# Minibinder variants against a SnoaL-like protein

The target is a SnoaL-like domain-containing protein from Actinomycetota.

Target sequence: MTEYEKALRPEDITRLFVERSNAGDAAGVAALYEEDAVLAYPPGRRTVGREAIRALWEKVLANAPTFRPETPLPTLISGDLALTSTPPSDGAGARAQVARRQPDGSWLRVLDQPEFVTPTD

Starting binder, the first baseline: QFIALADLPKGSPEYRRLKAKQKKARKQMVAIDAELEALLAQAEANPGSKELKAAIRAKMREHPRVYRDAIYQMDLDNPADKKSVALQLKIRRL

Here is the predicted structure of the unmutated complex.
């Protein structure tokens, strides 16, 4: 279907990301990002723009890992910007994203840091 | 600080140096991933083992040191990097 559910709250993006990834829908995942969004993934790189994010996620999904639903921390909102985040778990670092309210009231990601690394030693 | 191979003239000393560092980092990442695969297989055979989960967690902490130290930049067209990304995503669900 060509009509995607819109994220009515910033934290809906986290749920939709997992659902669309598990459906193998790289285009639907990329649709959660603004046209010029920046994703800090894969490790050591930045992927800039919705189409580049789609192409990246298509490659990631080719190995088809099943993504688990995540329980995000409470969303911080200031005006048209929101910070969504997920706490660190089981050896993986925390995640954080900045989302922006769109003219239609829905939310899209602008910046996505899917894992912060902690200092070692 | 962040410098990609594409930003450097091919054949320059800087290009060769970065390429060598990235090759070394990839070998280290492959070694870490082999240990993680072995631990993951054991954990799948022993669901609920707190010791195996802790061992996986400790080994996962070695990934950031490798790419941070060597300015490693994963390339999903490289089979070892694609496998590493898939492995890391699988483990993040544990």
């Amino acid at each position: 279907m060509t009509e995607y559910e819109k994220a009515l709250r910033p934290e809906d993006i986290t749920r939709l990301f997992v659902e669309r990834s598990n459906a193998g829908d790289a285009a639907g995942v990329a649709a959660l990002y603004e046209e010029d969004a920046v994703l800090a993934y894969p490790p050591g790189r930045r992927t800039v723009g919705r189409e580049a994010i789609r192409a990246l996620w298509e490659k990631v999904l080719a190995n088809a890992p099943t993504f688990r639903p995540e329980t995000p921390l409470p969303t911080l909102i200031s005006g048209d910007l929101a910070l969504t985040s997920t706490p660190p778990s089981d050896g993986a670092g925390a995640r954080a994203q900045v989302a922006r309210r769109q003219p239609d009231g829905s939310w899209l990601r602008v910046l996505d840091q899917p894992e912060f690394v902690t200092p070692t030693d | 600080q962040f410098i990609a191979l594409a930003d450097l003239p091919k054949g320059s000393p800087e290009y060769r140096r970065l390429k060598a560092k990235q090759k070394k980092a990839r070998k280290q990442m492959v070694a870490i991933d082999a240990e993680l695969e072995a631990l993951l297989a054991q954990a799948e055979a022993n669901p609920g083992s707190k010791e195996l989960k802790a061992a996986i967690r400790a080994k996962m902490r070695e990934h950031p040191r490798v790419y941070r130290d060597a300015i490693y930049q994963m390339d999903l067209d490289n089979p070892a990097d694609k496998k590493s990304v898939a492995l890391q995503l699988k483990i993040r669900r544990l």

All structures and binding effects here come from computation rather than measurement.

## R65H+R92F+R93E

Problem: In the binder's helix 2, R65 hydrogen-bonds to target T120 and forms a salt bridge with D121. In helix 3, R92 touches target A92, and R93 meets target T66 and R68. What follows from replacing all three arginines?

Solution: Predicted binding is reduced, and the baseline stays. The variant cannot be placed reliably on the target. Losing the salt bridge may contribute, but no single mutation can be blamed.

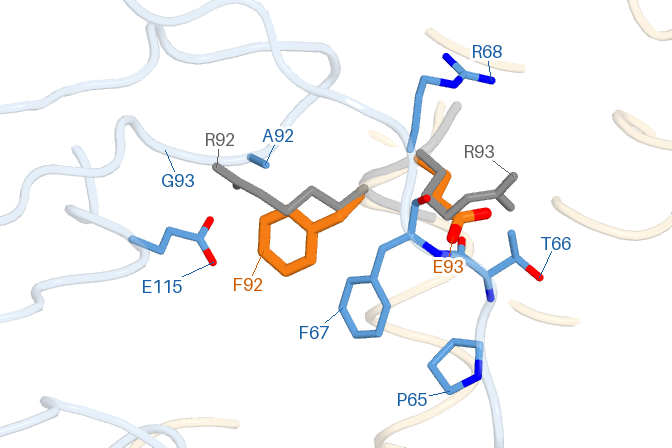
R92F and R93E overlaid on the baseline pose near target T66, R68 and A92, with old side chains gray, new ones orange and target residues blue. The close-ups each come from a single predicted structure, whose polar contacts are dashed; some don't hold up in repeat predictions, and the text doesn't count them.

## Q73K

Problem: Q73, in the binder's loop between helices 2 and 3, rests against target R45. How does lysine fare here?

Solution: It reduces predicted binding and is dropped. Its contacts are uncertain, though a positive charge beside the target's arginine is plausibly unfavorable.

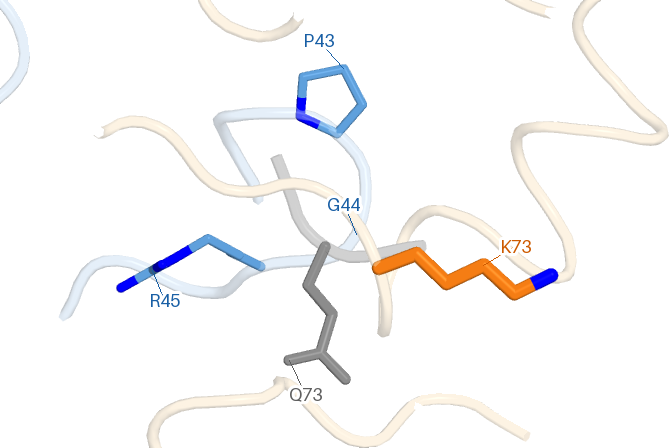
Q73K overlaid on the baseline pose, with target P43, G44 and R45.

## V85F

Problem: Binder V85, in helix 3, grazes target Y41. What does a large aromatic side chain do?

Solution: Predicted binding is reduced, so valine stays. No dependable binding arrangement emerges; the ring may need more room than this spot offers.

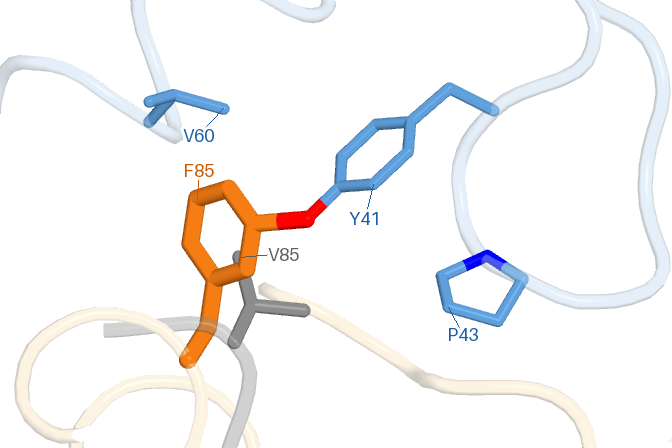
V85F beside target Y41, P43 and V60.

## A86I

Problem: Binder A86, also in helix 3, only just reaches target N63. What happens with the larger isoleucine?

Solution: Predicted binding is improved, and A86I enters the baseline. I86 sits against target N63, probably filling space that alanine leaves empty. Binder L76 and K90 gain contacts with target V60 and P65, respectively, and binder K82 hydrogen-bonds to the backbone of target K59. Some packing against target T120 and T66 is lost.

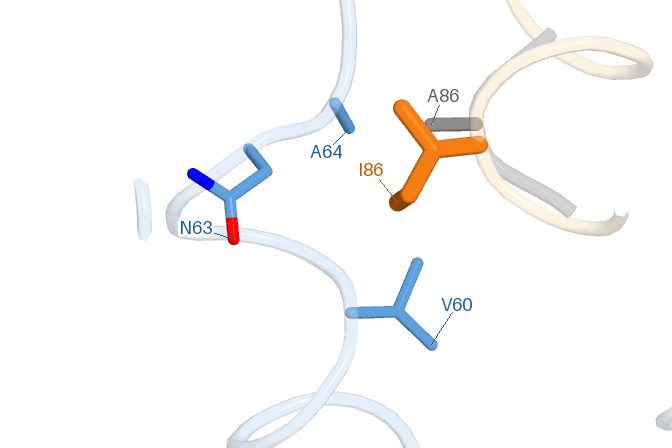
A86I beside target V60, N63 and A64.

## Q73V

Problem: The binder's loop residue Q73 now lies against target G44. How does valine compare?

Solution: Valine greatly reduces predicted binding and is not kept. The complex is too uncertain to interpret, but a short, branched, nonpolar side chain may lack the reach and hydrogen bonding that glutamine offers.

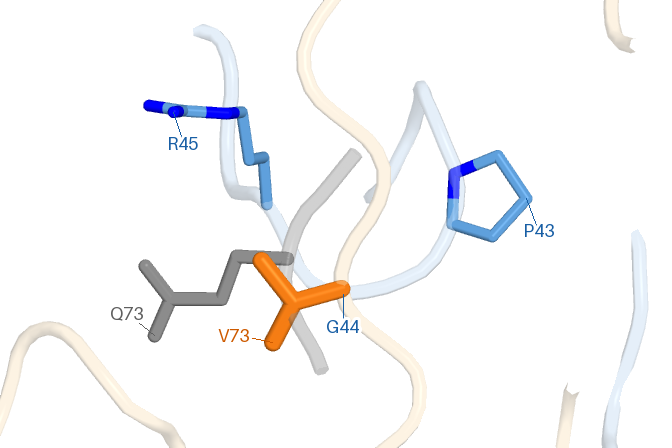
Q73V near target P43, G44 and R45.

## L76R

Problem: In the same binder loop, L76 nestles among target P42, L56 and V60. What is the effect of arginine?

Solution: Predicted binding is sharply reduced, and leucine stays. Arginine's position is unresolved. Burying a charge among these nonpolar neighbors would probably be costly.

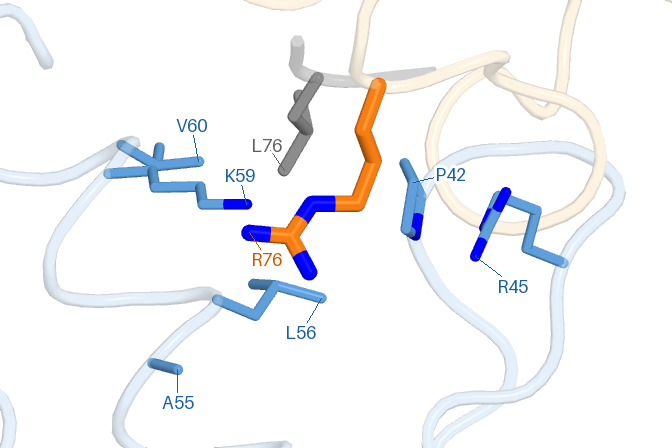
L76R overlaid on the baseline pose, with target P42, L56, K59 and V60.

## F2A+Q73Y+I86L

Problem: F2, near the binder's N terminus, touches target G44 and R46. Binder Q73 also meets G44, and binder I86 meets target N63. How do these mutations fare together?

Solution: They strongly reduce predicted binding, and none is retained. With no trustworthy model of the complex, the cause could be the missing phenyl ring, the bulky tyrosine, leucine's different branching, or a mixture.

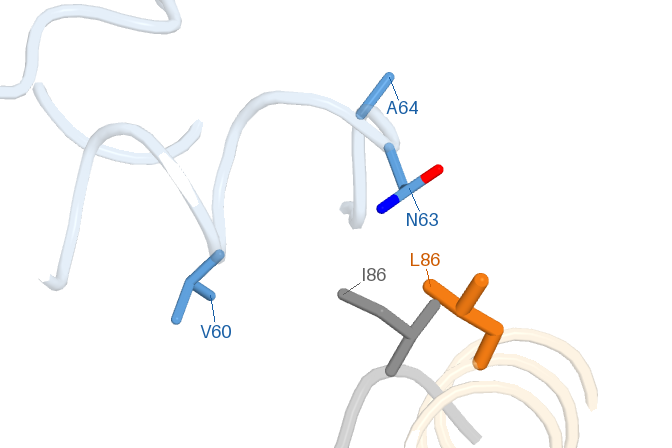
I86L beside target V60, N63 and A64.

## M74A

Problem: The binder's loop residue M74 lies across target P42 and P43, and its backbone hydrogen-bonds to that of P43. What does trimming it to alanine do?

Solution: Predicted binding is reduced, so methionine remains. A74 keeps the backbone bond and the contact with target P42, and adds a backbone hydrogen bond to target R45, but no longer packs against P43. Methionine's cover of both proline rings therefore seems to matter.

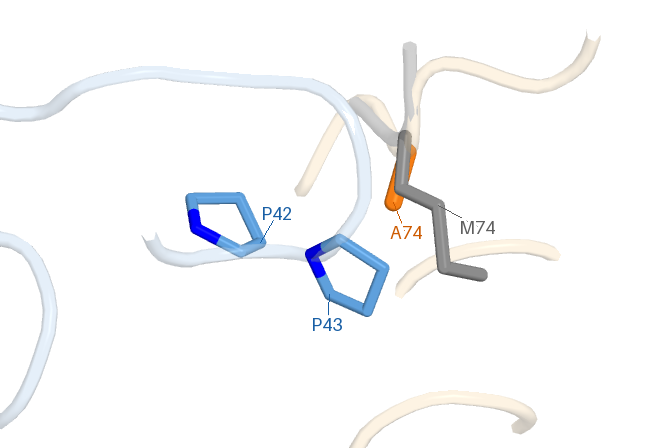
M74A beside target P42 and P43.

## Q73E+L89I+K90F

Problem: Binder Q73 touches target G44. In helix 3, L89 contacts target P65 and F67, and binder K90 also meets P65. What comes of adding an acid, a β-branched residue and an aromatic ring at these positions?

Solution: A large reduction in predicted binding follows, and the baseline stands. The new contacts cannot be assigned. Isoleucine might fit leucine's site poorly, but either of the other mutations could be responsible.

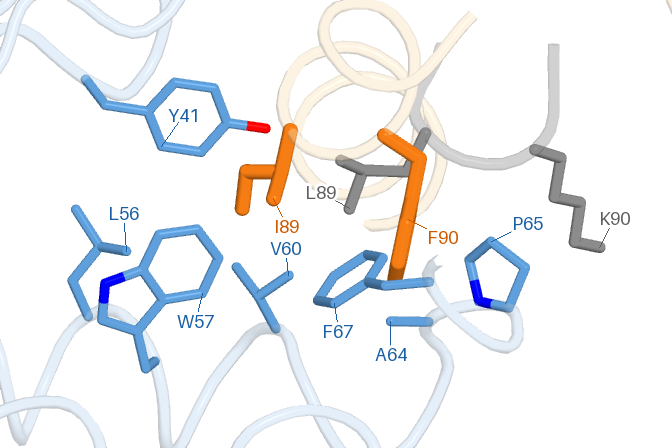
L89I and K90F overlaid on the baseline pose, with target Y41, V60, P65 and F67.

## R92S

Problem: Binder R92 now forms salt bridges with target E70 and E115 and hydrogen-bonds to the G93 backbone. It also touches target A92 and the like-charged R95. How does serine perform?

Solution: Predicted binding is reduced, and arginine is kept. S92 merely brushes target A92 and R95. The lost polar bonds apparently outweigh both any relief from repulsion and a new contact between binder V85 and target P42.

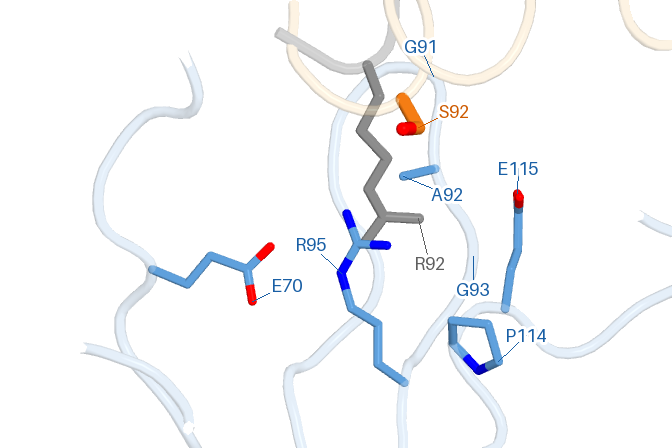
R92S with target E70, A92, G93, R95 and E115.

## P64R

Problem: Binder P64, within helix 2, makes only glancing contact with target T118. What does arginine change?

Solution: It improves predicted binding and joins the baseline. R64 forms a salt bridge with target E115 and a hydrogen bond to the G91 backbone, while binder Q73 gains a hydrogen bond to the backbone of target G44. A long, positive side chain likely suits this acidic spot, and removing proline may also steady the helix.

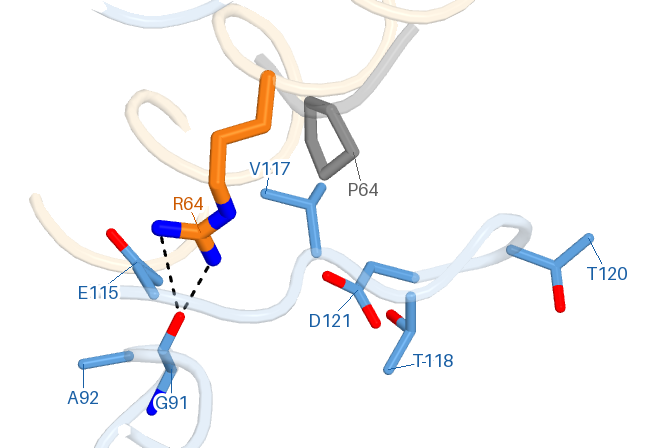
P64R with target G91, E115, V117 and T118.

## L94I

Problem: The binder's last residue, L94, touches target F67 and R95. What happens with its isomer, isoleucine?

Solution: Predicted binding is essentially unchanged, so the baseline keeps leucine. I94 has no lasting contact with the target, and binder R93 shifts its packing from target R68 to P65. The terminal side chain appears to contribute little.

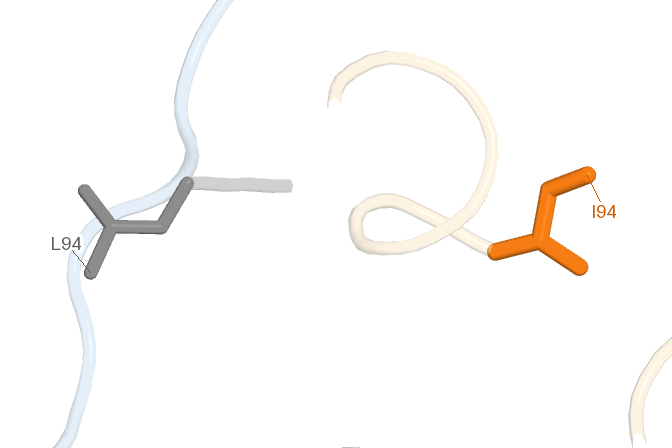
L94I with the baseline overlaid on the variant's pose, and no target residue near enough to draw.

## R93Q

Problem: Binder R93, at the end of helix 3, lies against another arginine, target R68. How does glutamine compare?

Solution: Predicted binding is improved, and R93Q is carried forward. Q93 settles against target P65 and F67 and forms hydrogen bonds with R68, including to its backbone. A neutral amide probably removes repulsion while still supplying polar contacts.

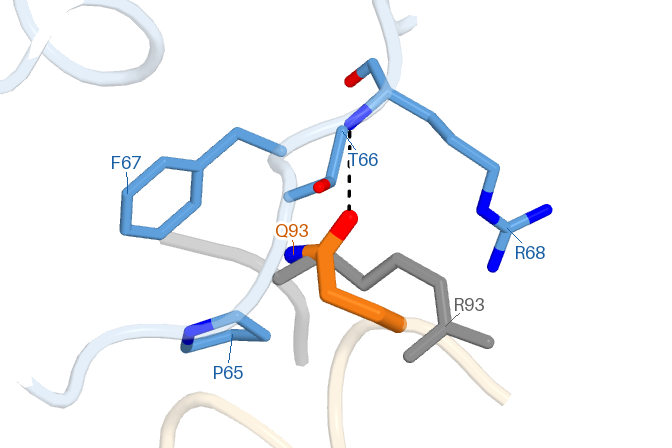
R93Q beside target P65, T66, F67 and R68.

## L94Y

Problem: In this baseline, binder L94 hydrogen-bonds through its backbone to target R68. What is the effect of tyrosine?

Solution: Tyrosine leaves predicted binding about unchanged and is not adopted. Y94 finds no consistent partner on the target, again suggesting that this end of the chain matters little.

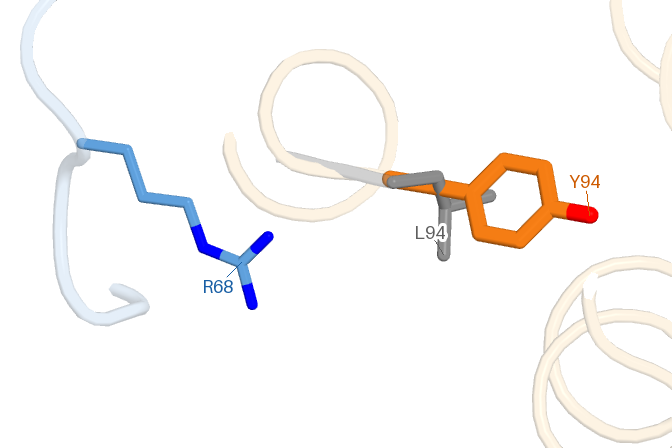
L94Y near target R68.

## L89P

Problem: From helix 3, binder L89 presses against target P65 and F67. What does proline do here?

Solution: Predicted binding is greatly reduced, and leucine stays. No reliable placement is found for the variant. Proline lacks the backbone NH that a helix uses for hydrogen bonding, so it may distort helix 3 as well as remove leucine's hydrophobic contact.

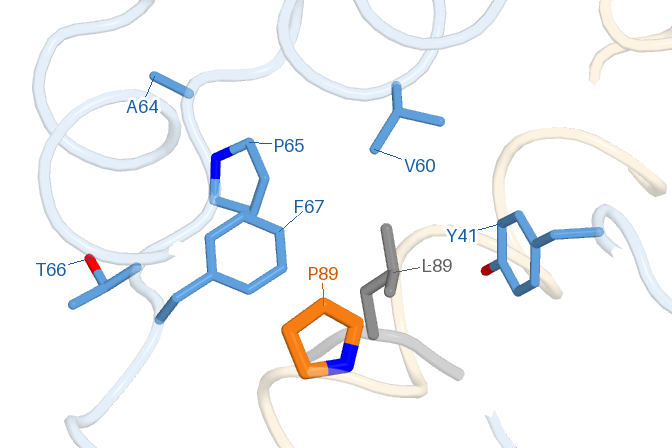
L89P with target Y41, V60, P65 and F67.

## Y67M+D69K+K82F

Problem: In the binder's helix 2, Y67 touches target P43 and D69 has no persistent target contact. In helix 3, K82 hydrogen-bonds to the backbone of target K59. How does this combination fare?

Solution: It improves predicted binding, and all three mutations enter the baseline. M67 still touches target P43, K69 stays unengaged, and F82 lies against target K59 and N63. Binder R64 gains contact with target V117, while binder R68, Q73 and L76 each lose an interaction, with target T118, R45 and V60 respectively. The phenyl ring may benefit from the hydrocarbon part of the target's lysine, but no variant isolates its contribution.

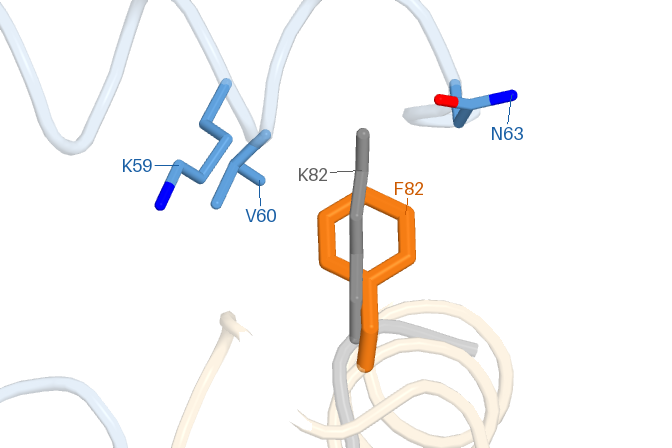
K82F beside target K59, V60 and N63.

## A4D+E35Q+M74A

Problem: Binder A4, near the N terminus, and E35, in helix 1, have no regular target partners. Binder M74 covers target P42 and P43, and its backbone hydrogen-bonds to P43 and R45. What results from mutating all three?

Solution: Predicted binding is reduced, and the baseline stays. A74 retains the backbone bonds but packs against neither proline. Binder R64 also loses its salt bridge with target E115 as contacts around target D90 and G91 rearrange. Given its effect alone, M74A is the likeliest cause, though the other mutations may contribute.

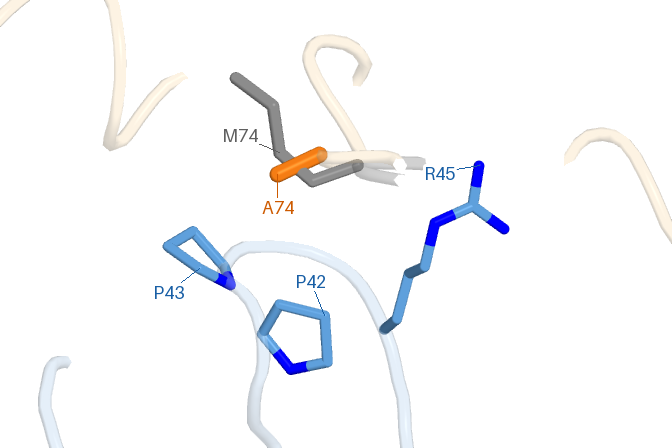
M74A with target P42, P43 and R45.

## The overall best design

The best design carries P64R+Y67M+D69K+K82F+A86I+R93Q. Its predicted binding is greatly improved over the start, and its interface is modelled with confidence.

Final sequence: QFIALADLPKGSPEYRRLKAKQKKARKQMVAIDAELEALLAQAEANPGSKELKAAIRAKMREHRRVMRKAIYQMDLDNPADFKSVILQLKIRQL

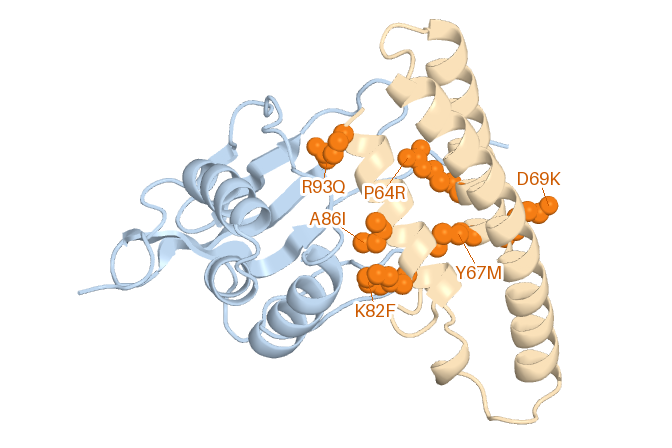
The whole final complex, with the target pale blue, the binder pale orange and side chains that differ from the start as orange spheres.

## What this target wants from a binder

The predictions favor hydrophobic side chains along the binder's central loop and helix 3: methionine at 74 over target P42 and P43, leucine at 76 against target P42 and L56, isoleucine at 86 against target N63, and leucine at 89 against target P65 and F67. Beside target Y41, compact valine is preferred to phenylalanine at 85. Binder M67 and F82 also pack against the target, though they are supported only as part of a combination.

Polar preferences follow the local charge. Arginines are favored at binder positions 64 and 92, where both reach target E115 and R92 also reaches E70. Neutral glutamines are favored at 73 and 93, where they bond to the target's backbone beside its R45 and R68. Binder R57, R68 and D77 add modelled salt bridges to target D90, D121 and K59, respectively, although no variant tests them.

On the binder, the predictions argue against positive charge at 73, 76 or 93, valine at 73, small side chains at 74 or 92, and proline at helical positions 64 and 89. Swapping the terminal leucine for isoleucine or tyrosine is expected to make little difference.